# Antibody Fv design against an EthD family reductase

The target was an EthD family reductase from Hyphomicrobiales.

Target sequence: MIRRVSFIRRKDGITRDEFEAIWTGEHAAIVRQVPGIRGIRFSMIDHLAPADIGWDGVGETWFDTIADADRAFATEPFASRLAVNRPQFIGHAHSCYIVERDPVPPSALANLEEKK

Starting Fv, with heavy chain (HC) and light chain (LC) each numbered sequentially: VH: EVQLVESGGGLVQPGGSLRLSCAASGFPIKYFSMHWVRQAPGKGLEWVASIKIGEGSTSYADSVKGRFTISADTSKNTAYLQMNSLRAEDTAVYYCARALYGFYFDSGYYNAFAYWGQGTLVTVSS VL: DIQMTQSPSSLSASVGDRVTITCRASQSIYNNLAWYQQKPGKAPKLLIYSASILQSGVPSRFSGSRSGTDFTLTISSLQPEDFATYYCQQGYSSSGIYTFGQGTKVEIK

The predicted pose of the binder on its target:
């Protein structure tokens, strides 16, 4: 299983609360219907963190393979729905795929501690 | 289902003008890059023009710059190619194409031409 | 301007053959390359984008690879429906310009 990670900065002229409302509302409703989606996590970056890091949130989506993720986000009607929705709250985003390495599995997340 | 239908092709004399239409259905064109690609009889593909519709930015091949104008009407979900000062070498089948992703989607991947119309023939001859 | 040199211009092959088509960019374009298939009287069809990613619905016998500025389309076992003309395309230019290769016609031997 792979994870697609997106670093997101909100659109100019909206608040962090407005950003979160669209992101976890309408945007999440679209993403949960994307073919092959296995999981979604949207995390707001704590505004009390030191120094301006330039991002407001981190989005994570799980798929079986990179190819499944690429096809899912290019599939209609979801490509079009996302194309309409993103400009409403996203000013800038960067995305990548990550491969997890767990030298010490998170003990507080025992139900997510699946390793092979 | 994504569909693109070109129209407005025909026979025109050198120096004439013609406007091609690309009617889109199944998606809102406002959020995508749209492209015109032409193919002269028996020849290869040649990119002509592109527009990021909601953003309004355009680009043109040197062979058509100053003579052709790409535009769109989002209320009609239609892209256009206005062709002026037509020449014999503009004779081709003209295809419209849509990009794979909306132009606000940061995939990190090349936003290739995923959907194509069936083309409309433009013939420029005396 | 980025030039795309596609080779060969044509080739003859039999069903079951392994076919290789090459495009070379005049400068680095990273993975900003697509491959298209076109049959006579039909619109082009996207096969591969980002040099190596298979478009949805494209058979797995098609693959793409990159080595520096050299890009390769491979058909591992040619089928009757694969006789067509193939084009590479780049769109890396900062000026928003796209360039197709000249095309490679794949014919039955």

All structures and binding effects were computed predictions, not measurements.

## CDR-H1 and CDR-H3

Trial 1 combined HC Y31→W in CDR-H1 with LC S56→G in CDR-L2. The tyrosine had rested on target A83, V84 and P87, and the serine had grazed target R71. With these changes, predicted binding appeared diminished, so the starting Fv remained the working design. The variant could not be placed reliably. Tryptophan may have been too large for this helical patch, though the glycine could also have mattered.

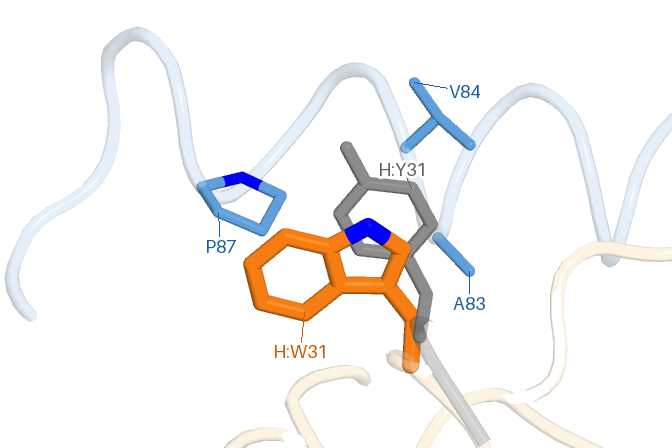
HC Y31→W near target A83, V84 and P87, with the old side chain gray, the new one orange and target residues blue. In every panel, a dashed line is a polar contact in that particular model; the discussion ignores those that don't recur across predictions.

Trial 2 made HC G102→V and HC Y109→K in CDR-H3, where the glycine had skimmed target A83 and the tyrosine had lain against target D70 and Y97. Once both were made, the modelled interaction was undermined. No dependable pose emerged. Lysine might have paired with the aspartate, but losing the ring or stiffening the loop with valine may have cost more.

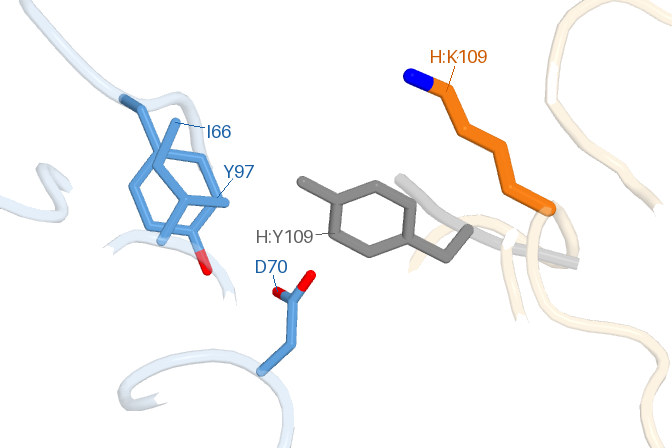
HC Y109→K with target I66, D70 and Y97.

Trial 3 brought two changes, HC Y31→F and HC Y104→L in CDR-H3. Both tyrosines had touched target P87, with HC Y31 also covering A83 and V84. The predicted outcome for binding was a decline. The pose was uncertain, so neither the missing hydroxyls nor the lost ring could be singled out.

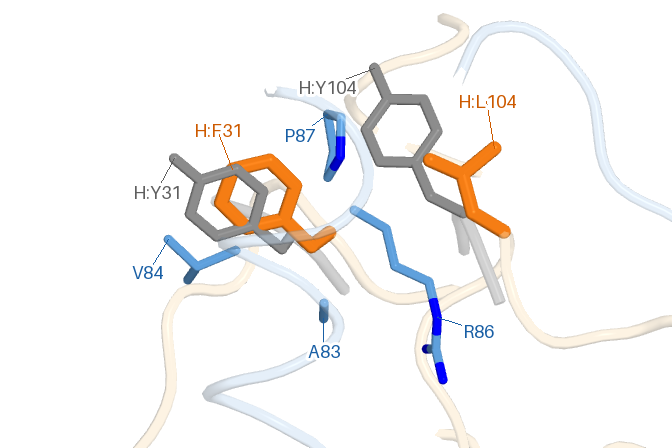
HC Y31→F and HC Y104→L with target A83, V84, R86 and P87.

Trial 4 paired HC Y31→M, at the same patch, with HC Y101→H, whose CDR-H3 tyrosine had packed against target F73 and A74. In predicted binding, the variant was severely impaired. Its placement was unreliable, but smaller histidine and flexible methionine plausibly covered these nonpolar surfaces less well than the tyrosines.

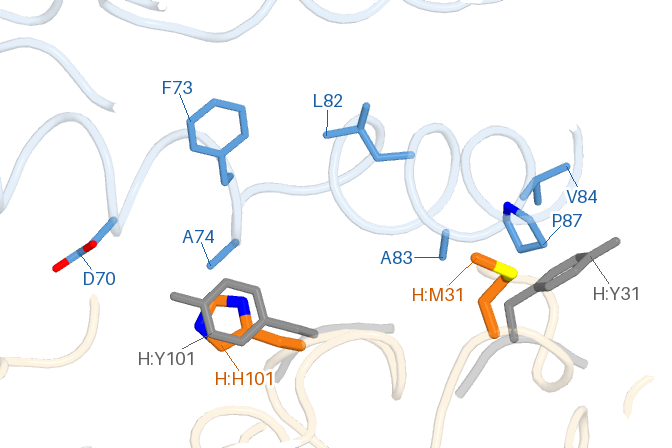
HC Y101→H and HC Y31→M, overlaid on the earlier pose, near target F73, A74, A83, V84 and P87.

## The rim and the reach toward the strands

Trial 5 tested HC Y115→G in CDR-H3 with LC Y49→F in the framework. The former tyrosine had brushed target A74 and E76, the latter target D70. In the model, the variant behaved much like the working design and was not kept. LC F49 settled against target D70 and R71, while HC G115 made no lasting contact and HC Y109 left target Y97. Gains and losses may have offset each other.

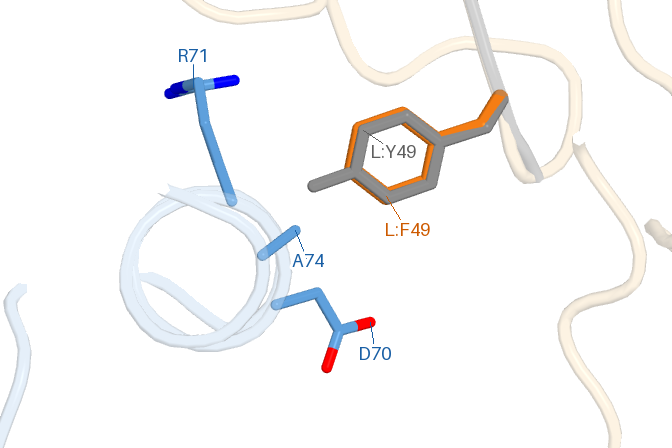
LC Y49→F with target D70, R71 and A74, the old binder overlaid on the new pose.

Trial 6 joined HC Y31→M, over target A83, V84 and P87, with HC F105→W. This CDR-H3 phenylalanine had sat against target R4, F73 and R86. Per the model, binding moved downward. No trustworthy pose was found. Tryptophan may have crowded a site between strand and helices, but the methionine could equally have been responsible.

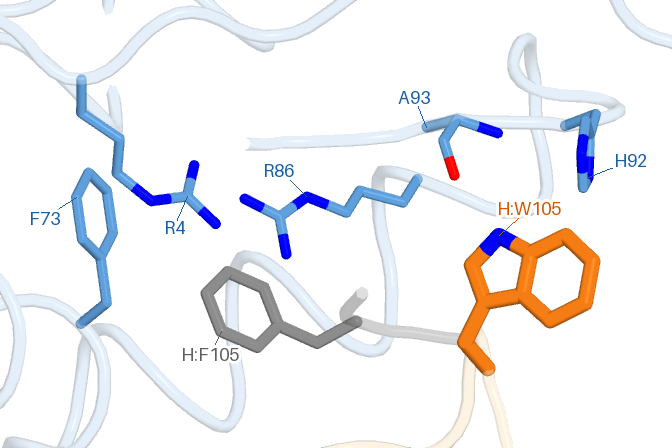
HC F105→W, overlaid on the earlier pose, with target R4, F73, R86, H92 and A93.

Trial 7 introduced HC F27→L in CDR-H1 and HC Y104→H. The phenylalanine had just reached target S80, and the tyrosine had leaned on target P87. In their presence, predicted binding appeared essentially unaffected, and neither was retained. Histidine kept the P87 contact, suggesting that a smaller ring sufficed. HC L27 met target E76 as HC V2 left it, and HC P28 reached target S80.

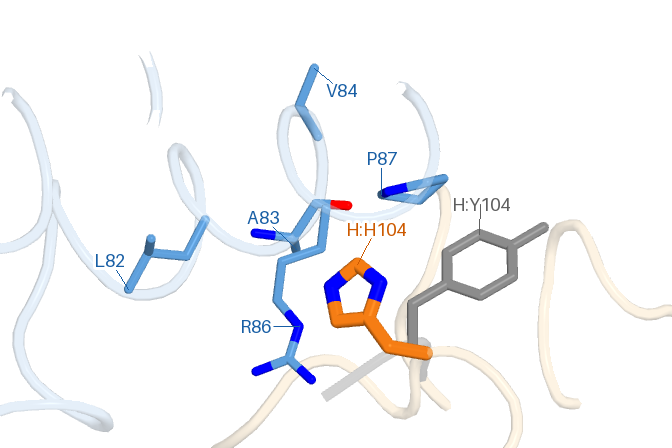
HC Y104→H with target L82, A83, V84, R86 and P87.

Trial 8 made only LC L54→P, at a CDR-L2 position without persistent target contact. The modelled interaction was preserved at about the same level, and the working design stood. The backbone of LC P54 hydrogen-bonded to target R71, and that of HC Y104 to target R86. Proline may have steadied the loop, but these bonds brought no clear benefit.

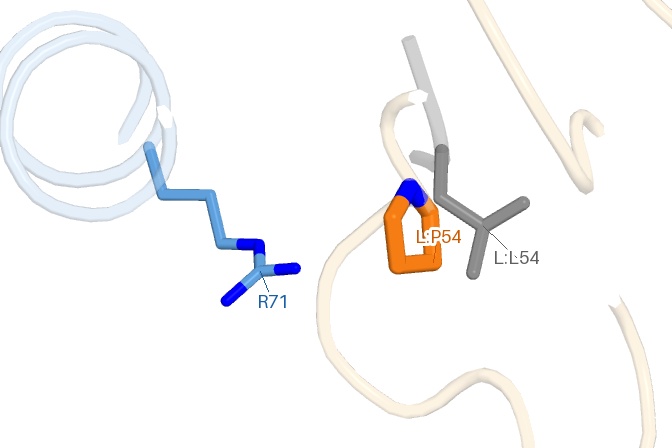
LC L54→P with target R71.

Trial 9 changed HC Y31→L, at the target's A83, V84 and P87 patch, and HC D106→F in CDR-H3. The aspartate had touched target A93 and hydrogen-bonded through its backbone to target R4. The predicted outcome was a steep decline. The pose was unresolved. A bulky nonpolar ring probably suited the arginine's surroundings poorly, although every variant that replaced HC Y31 had also fared worse.

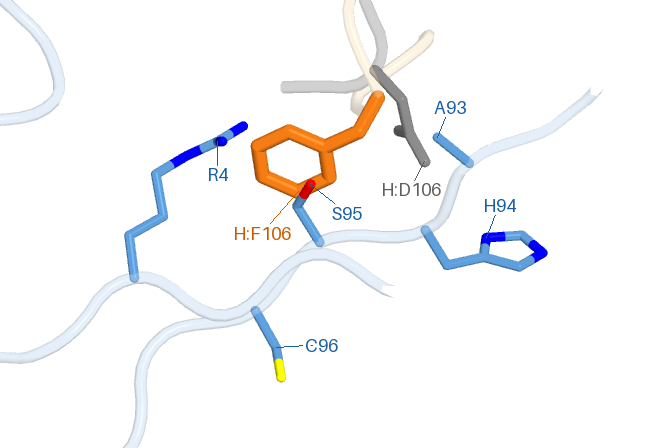
HC D106→F, overlaid on the earlier pose, with target R4, A93, H94, S95 and C96.

## Around target D70, R71 and A74

Trial 10 combined HC L100→M in CDR-H3 with LC S56→T. The leucine had packed against target A74, and the serine had grazed target R71. Binding-wise, the variant was predicted to be practically unchanged, and it was set aside. Both contacts persisted, and LC Y49 moved against target D70. Flexible methionine apparently filled much the same space as leucine.

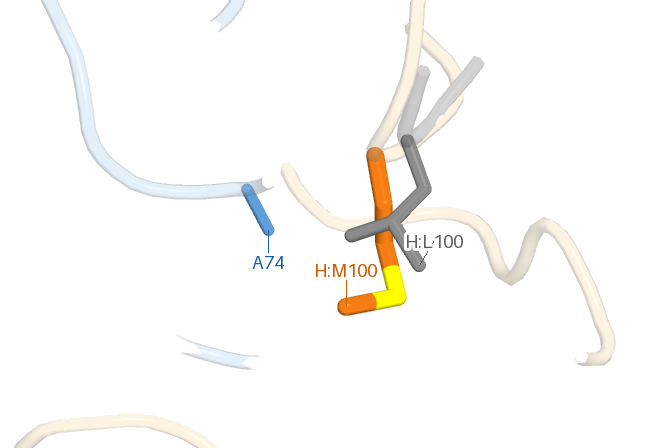
HC L100→M with target A74.

Trial 11 put LC Y49→F together with LC L54→P. The tyrosine had only brushed target D70, and the leucine had made no stable contact. The variant behaved as a greatly improved binder in the model and became the working design. LC F49 packed against target D70 and R71, and the LC P54 backbone hydrogen-bonded to R71. HC D106 gained a hydrogen bond to target S95, and HC Y109 to target R4.

Neither change had helped in its earlier trial, although LC Y49→F had then been accompanied by HC Y115→G. Removing the hydroxyl and restraining the loop may together have seated the light chain more closely, letting CDR-H3 engage the strands.

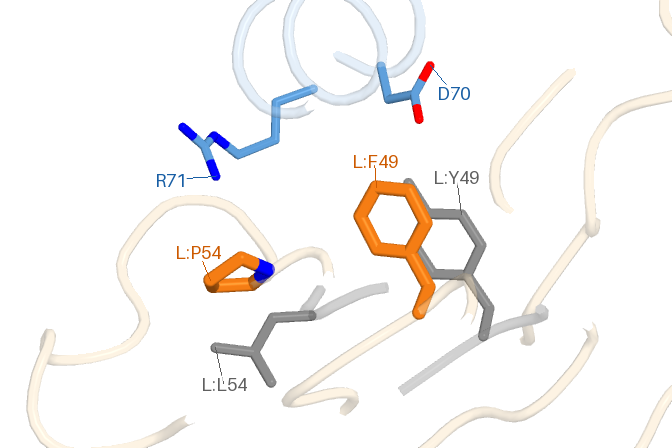
LC Y49→F and LC L54→P with target D70 and R71.

Trial 12 made HC Y101→D. The tyrosine had covered target F73 and A74 and by now also hydrogen-bonded to the backbone of target D70. Relative to the working design, predicted binding moved sharply downward. Aspartate only skimmed target F73 and A79. HC D106 lost a salt bridge to target R4, and HC Y109 lost hydrogen bonds to target R4 and Y97. A short, charged side chain probably could neither cover the nonpolar patch nor support the rest of the loop.

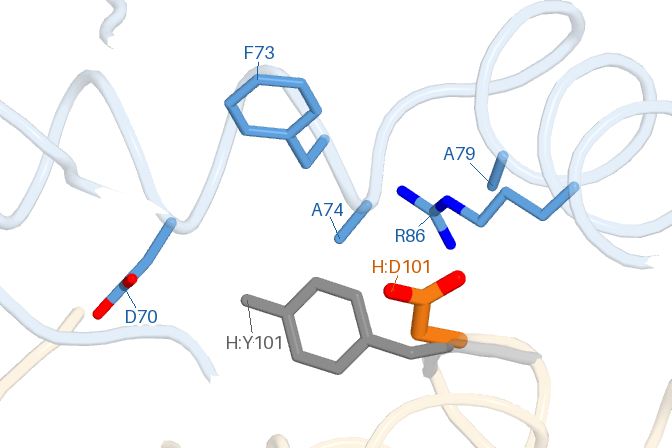
HC Y101→D with target D70, F73, A74, A79 and R86.

Trial 13 made HC L100→Y, where leucine had rested on target A74. In its presence, computed binding appeared greatly diminished. Tyrosine still touched A74, but HC Y109 lost its packing against target D70 and its hydrogen bonds to target R4 and Y97. The large, rigid ring likely displaced the loop in a way methionine had not.

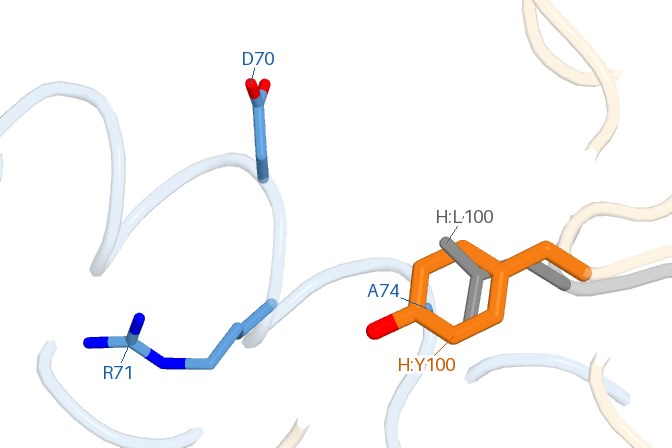
HC L100→Y with target D70, R71 and A74.

Trial 14 combined HC Y101→D with the reversion LC P54→L. The tyrosine had engaged target D70, F73 and A74, and the proline backbone had bonded to target R71. Once these were made, the predicted interaction was badly undermined. No reliable pose remained. The aspartate alone had already caused a large drop, so the reversion's share was unclear.

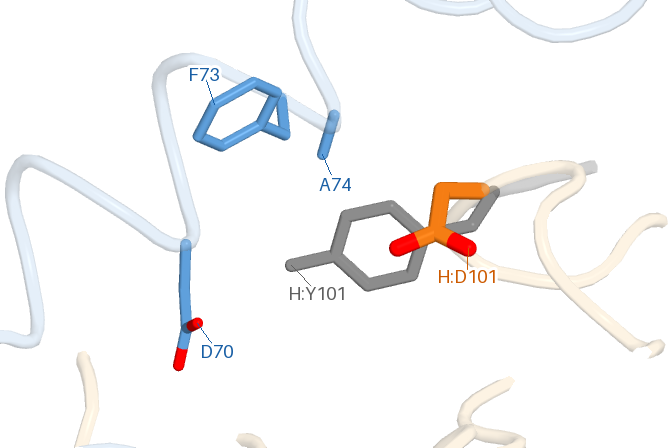
HC Y101→D with target D70, F73 and A74.

## Along the target helix from A79 to P87

Trial 15 made a single change, HC Y104→N, where the ring had lain on target P87. The predicted outcome for binding was an improvement, and the change was carried forward. Asparagine hydrogen-bonded to the backbone of target A83 and packed against R86 and P87. HC D106 traded its salt bridge to target R4 for a backbone hydrogen bond, reached target H94 and released S95, while HC Y109 let go of R4. The short amide probably helped by reaching the helix backbone, a bond not seen with tyrosine or histidine.

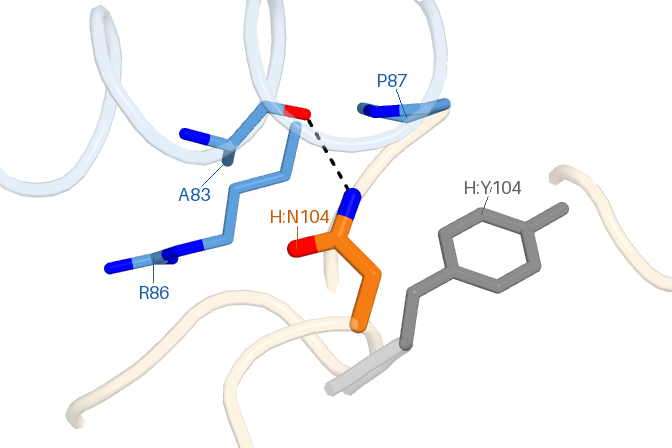
HC Y104→N with target A83, R86 and P87.

Trial 16 paired HC F27→T with HC L100→V. The phenylalanine had grazed target S80, and the leucine had sat on target A74. In predicted binding, the variant was heavily impaired. Threonine hydrogen-bonded to S80, valine kept A74, and HC P28 and HC Y115 gained packing on target S80 and E76, respectively. However, HC D106 lost packing against target S95, and LC F49 against target R71. Shortening either side chain may have shifted the loops, though the contacts did not explain so large a drop.

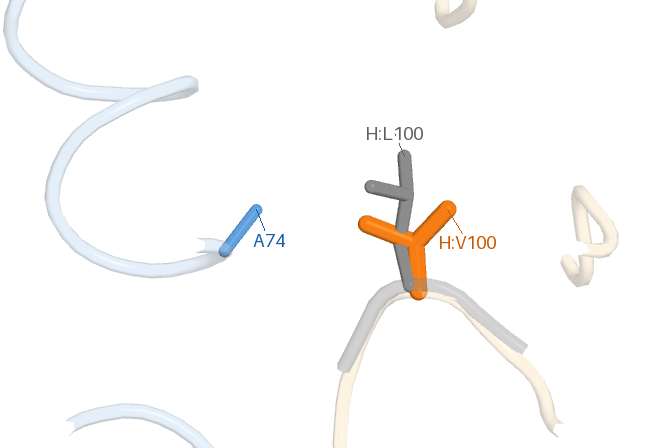
HC L100→V with target A74.

Trial 17 combined HC G102→P with LC I53→V in CDR-L2. The glycine had skimmed target A83, and the isoleucine had touched target A67 and D70. The variant behaved as an improved binder in the model, and both changes were kept. Proline packed against target A79 and A83, while valine retained only A67. HC N104 added packing on A83 and a backbone bond to target R86, and HC F105 reached A79. HC Y31 left target P87, and HC F32 left S80 and A83. Proline may have fixed a favorable turn, unlike the valine tried there earlier, but neither change was tested alone.

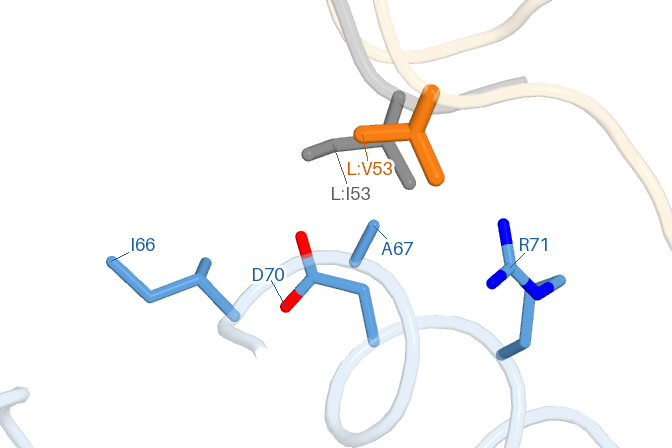
LC I53→V with target I66, A67, D70 and R71.

## The interface as a whole

The best design came from trial 17 and carried HC G102→P, HC Y104→N, LC Y49→F, LC I53→V and LC L54→P. It was predicted to bind far better than the starting Fv, with a confidently modelled interface.

Final sequence: VH: EVQLVESGGGLVQPGGSLRLSCAASGFPIKYFSMHWVRQAPGKGLEWVASIKIGEGSTSYADSVKGRFTISADTSKNTAYLQMNSLRAEDTAVYYCARALYPFNFDSGYYNAFAYWGQGTLVTVSS VL: DIQMTQSPSSLSASVGDRVTITCRASQSIYNNLAWYQQKPGKAPKLLIFSASVPQSGVPSRFSGSRSGTDFTLTISSLQPEDFATYYCQQGYSSSGIYTFGQGTKVEIK

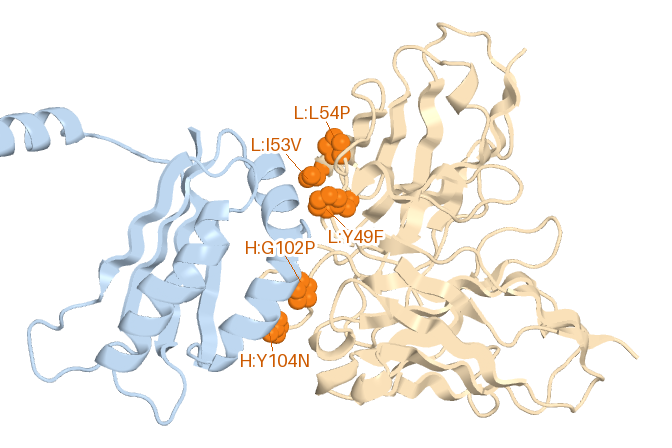
The whole final complex, with the target pale blue, the binder pale orange and side chains that differ from the start as orange spheres.

The predictions favored nonpolar cover for the target's helices: a medium-sized side chain at HC L100 on A74, aromatic rings at HC Y101 and HC F105 around F73, and compact HC P102 on A79 and A83. HC Y31 stayed on target A83 and V84, though its role was never isolated. Beside target D70 and R71, LC F49 and LC P54 were favored as a pair.

Polar groups suited specific partners. The small amide of HC N104 bonded to the target's A83 backbone, HC R98 paired with target E76, and HC Y109 bonded to target R4. In the final model, HC D106 formed a salt bridge with target R86 and a hydrogen bond to S95.

The predictions argued most directly against aspartate in place of HC Y101 and a bulky ring in place of HC L100. Evidence from paired changes also discouraged replacing HC Y31, enlarging HC F105, making HC D106 nonpolar, putting lysine at HC Y109, or shortening HC F27 and HC L100 together.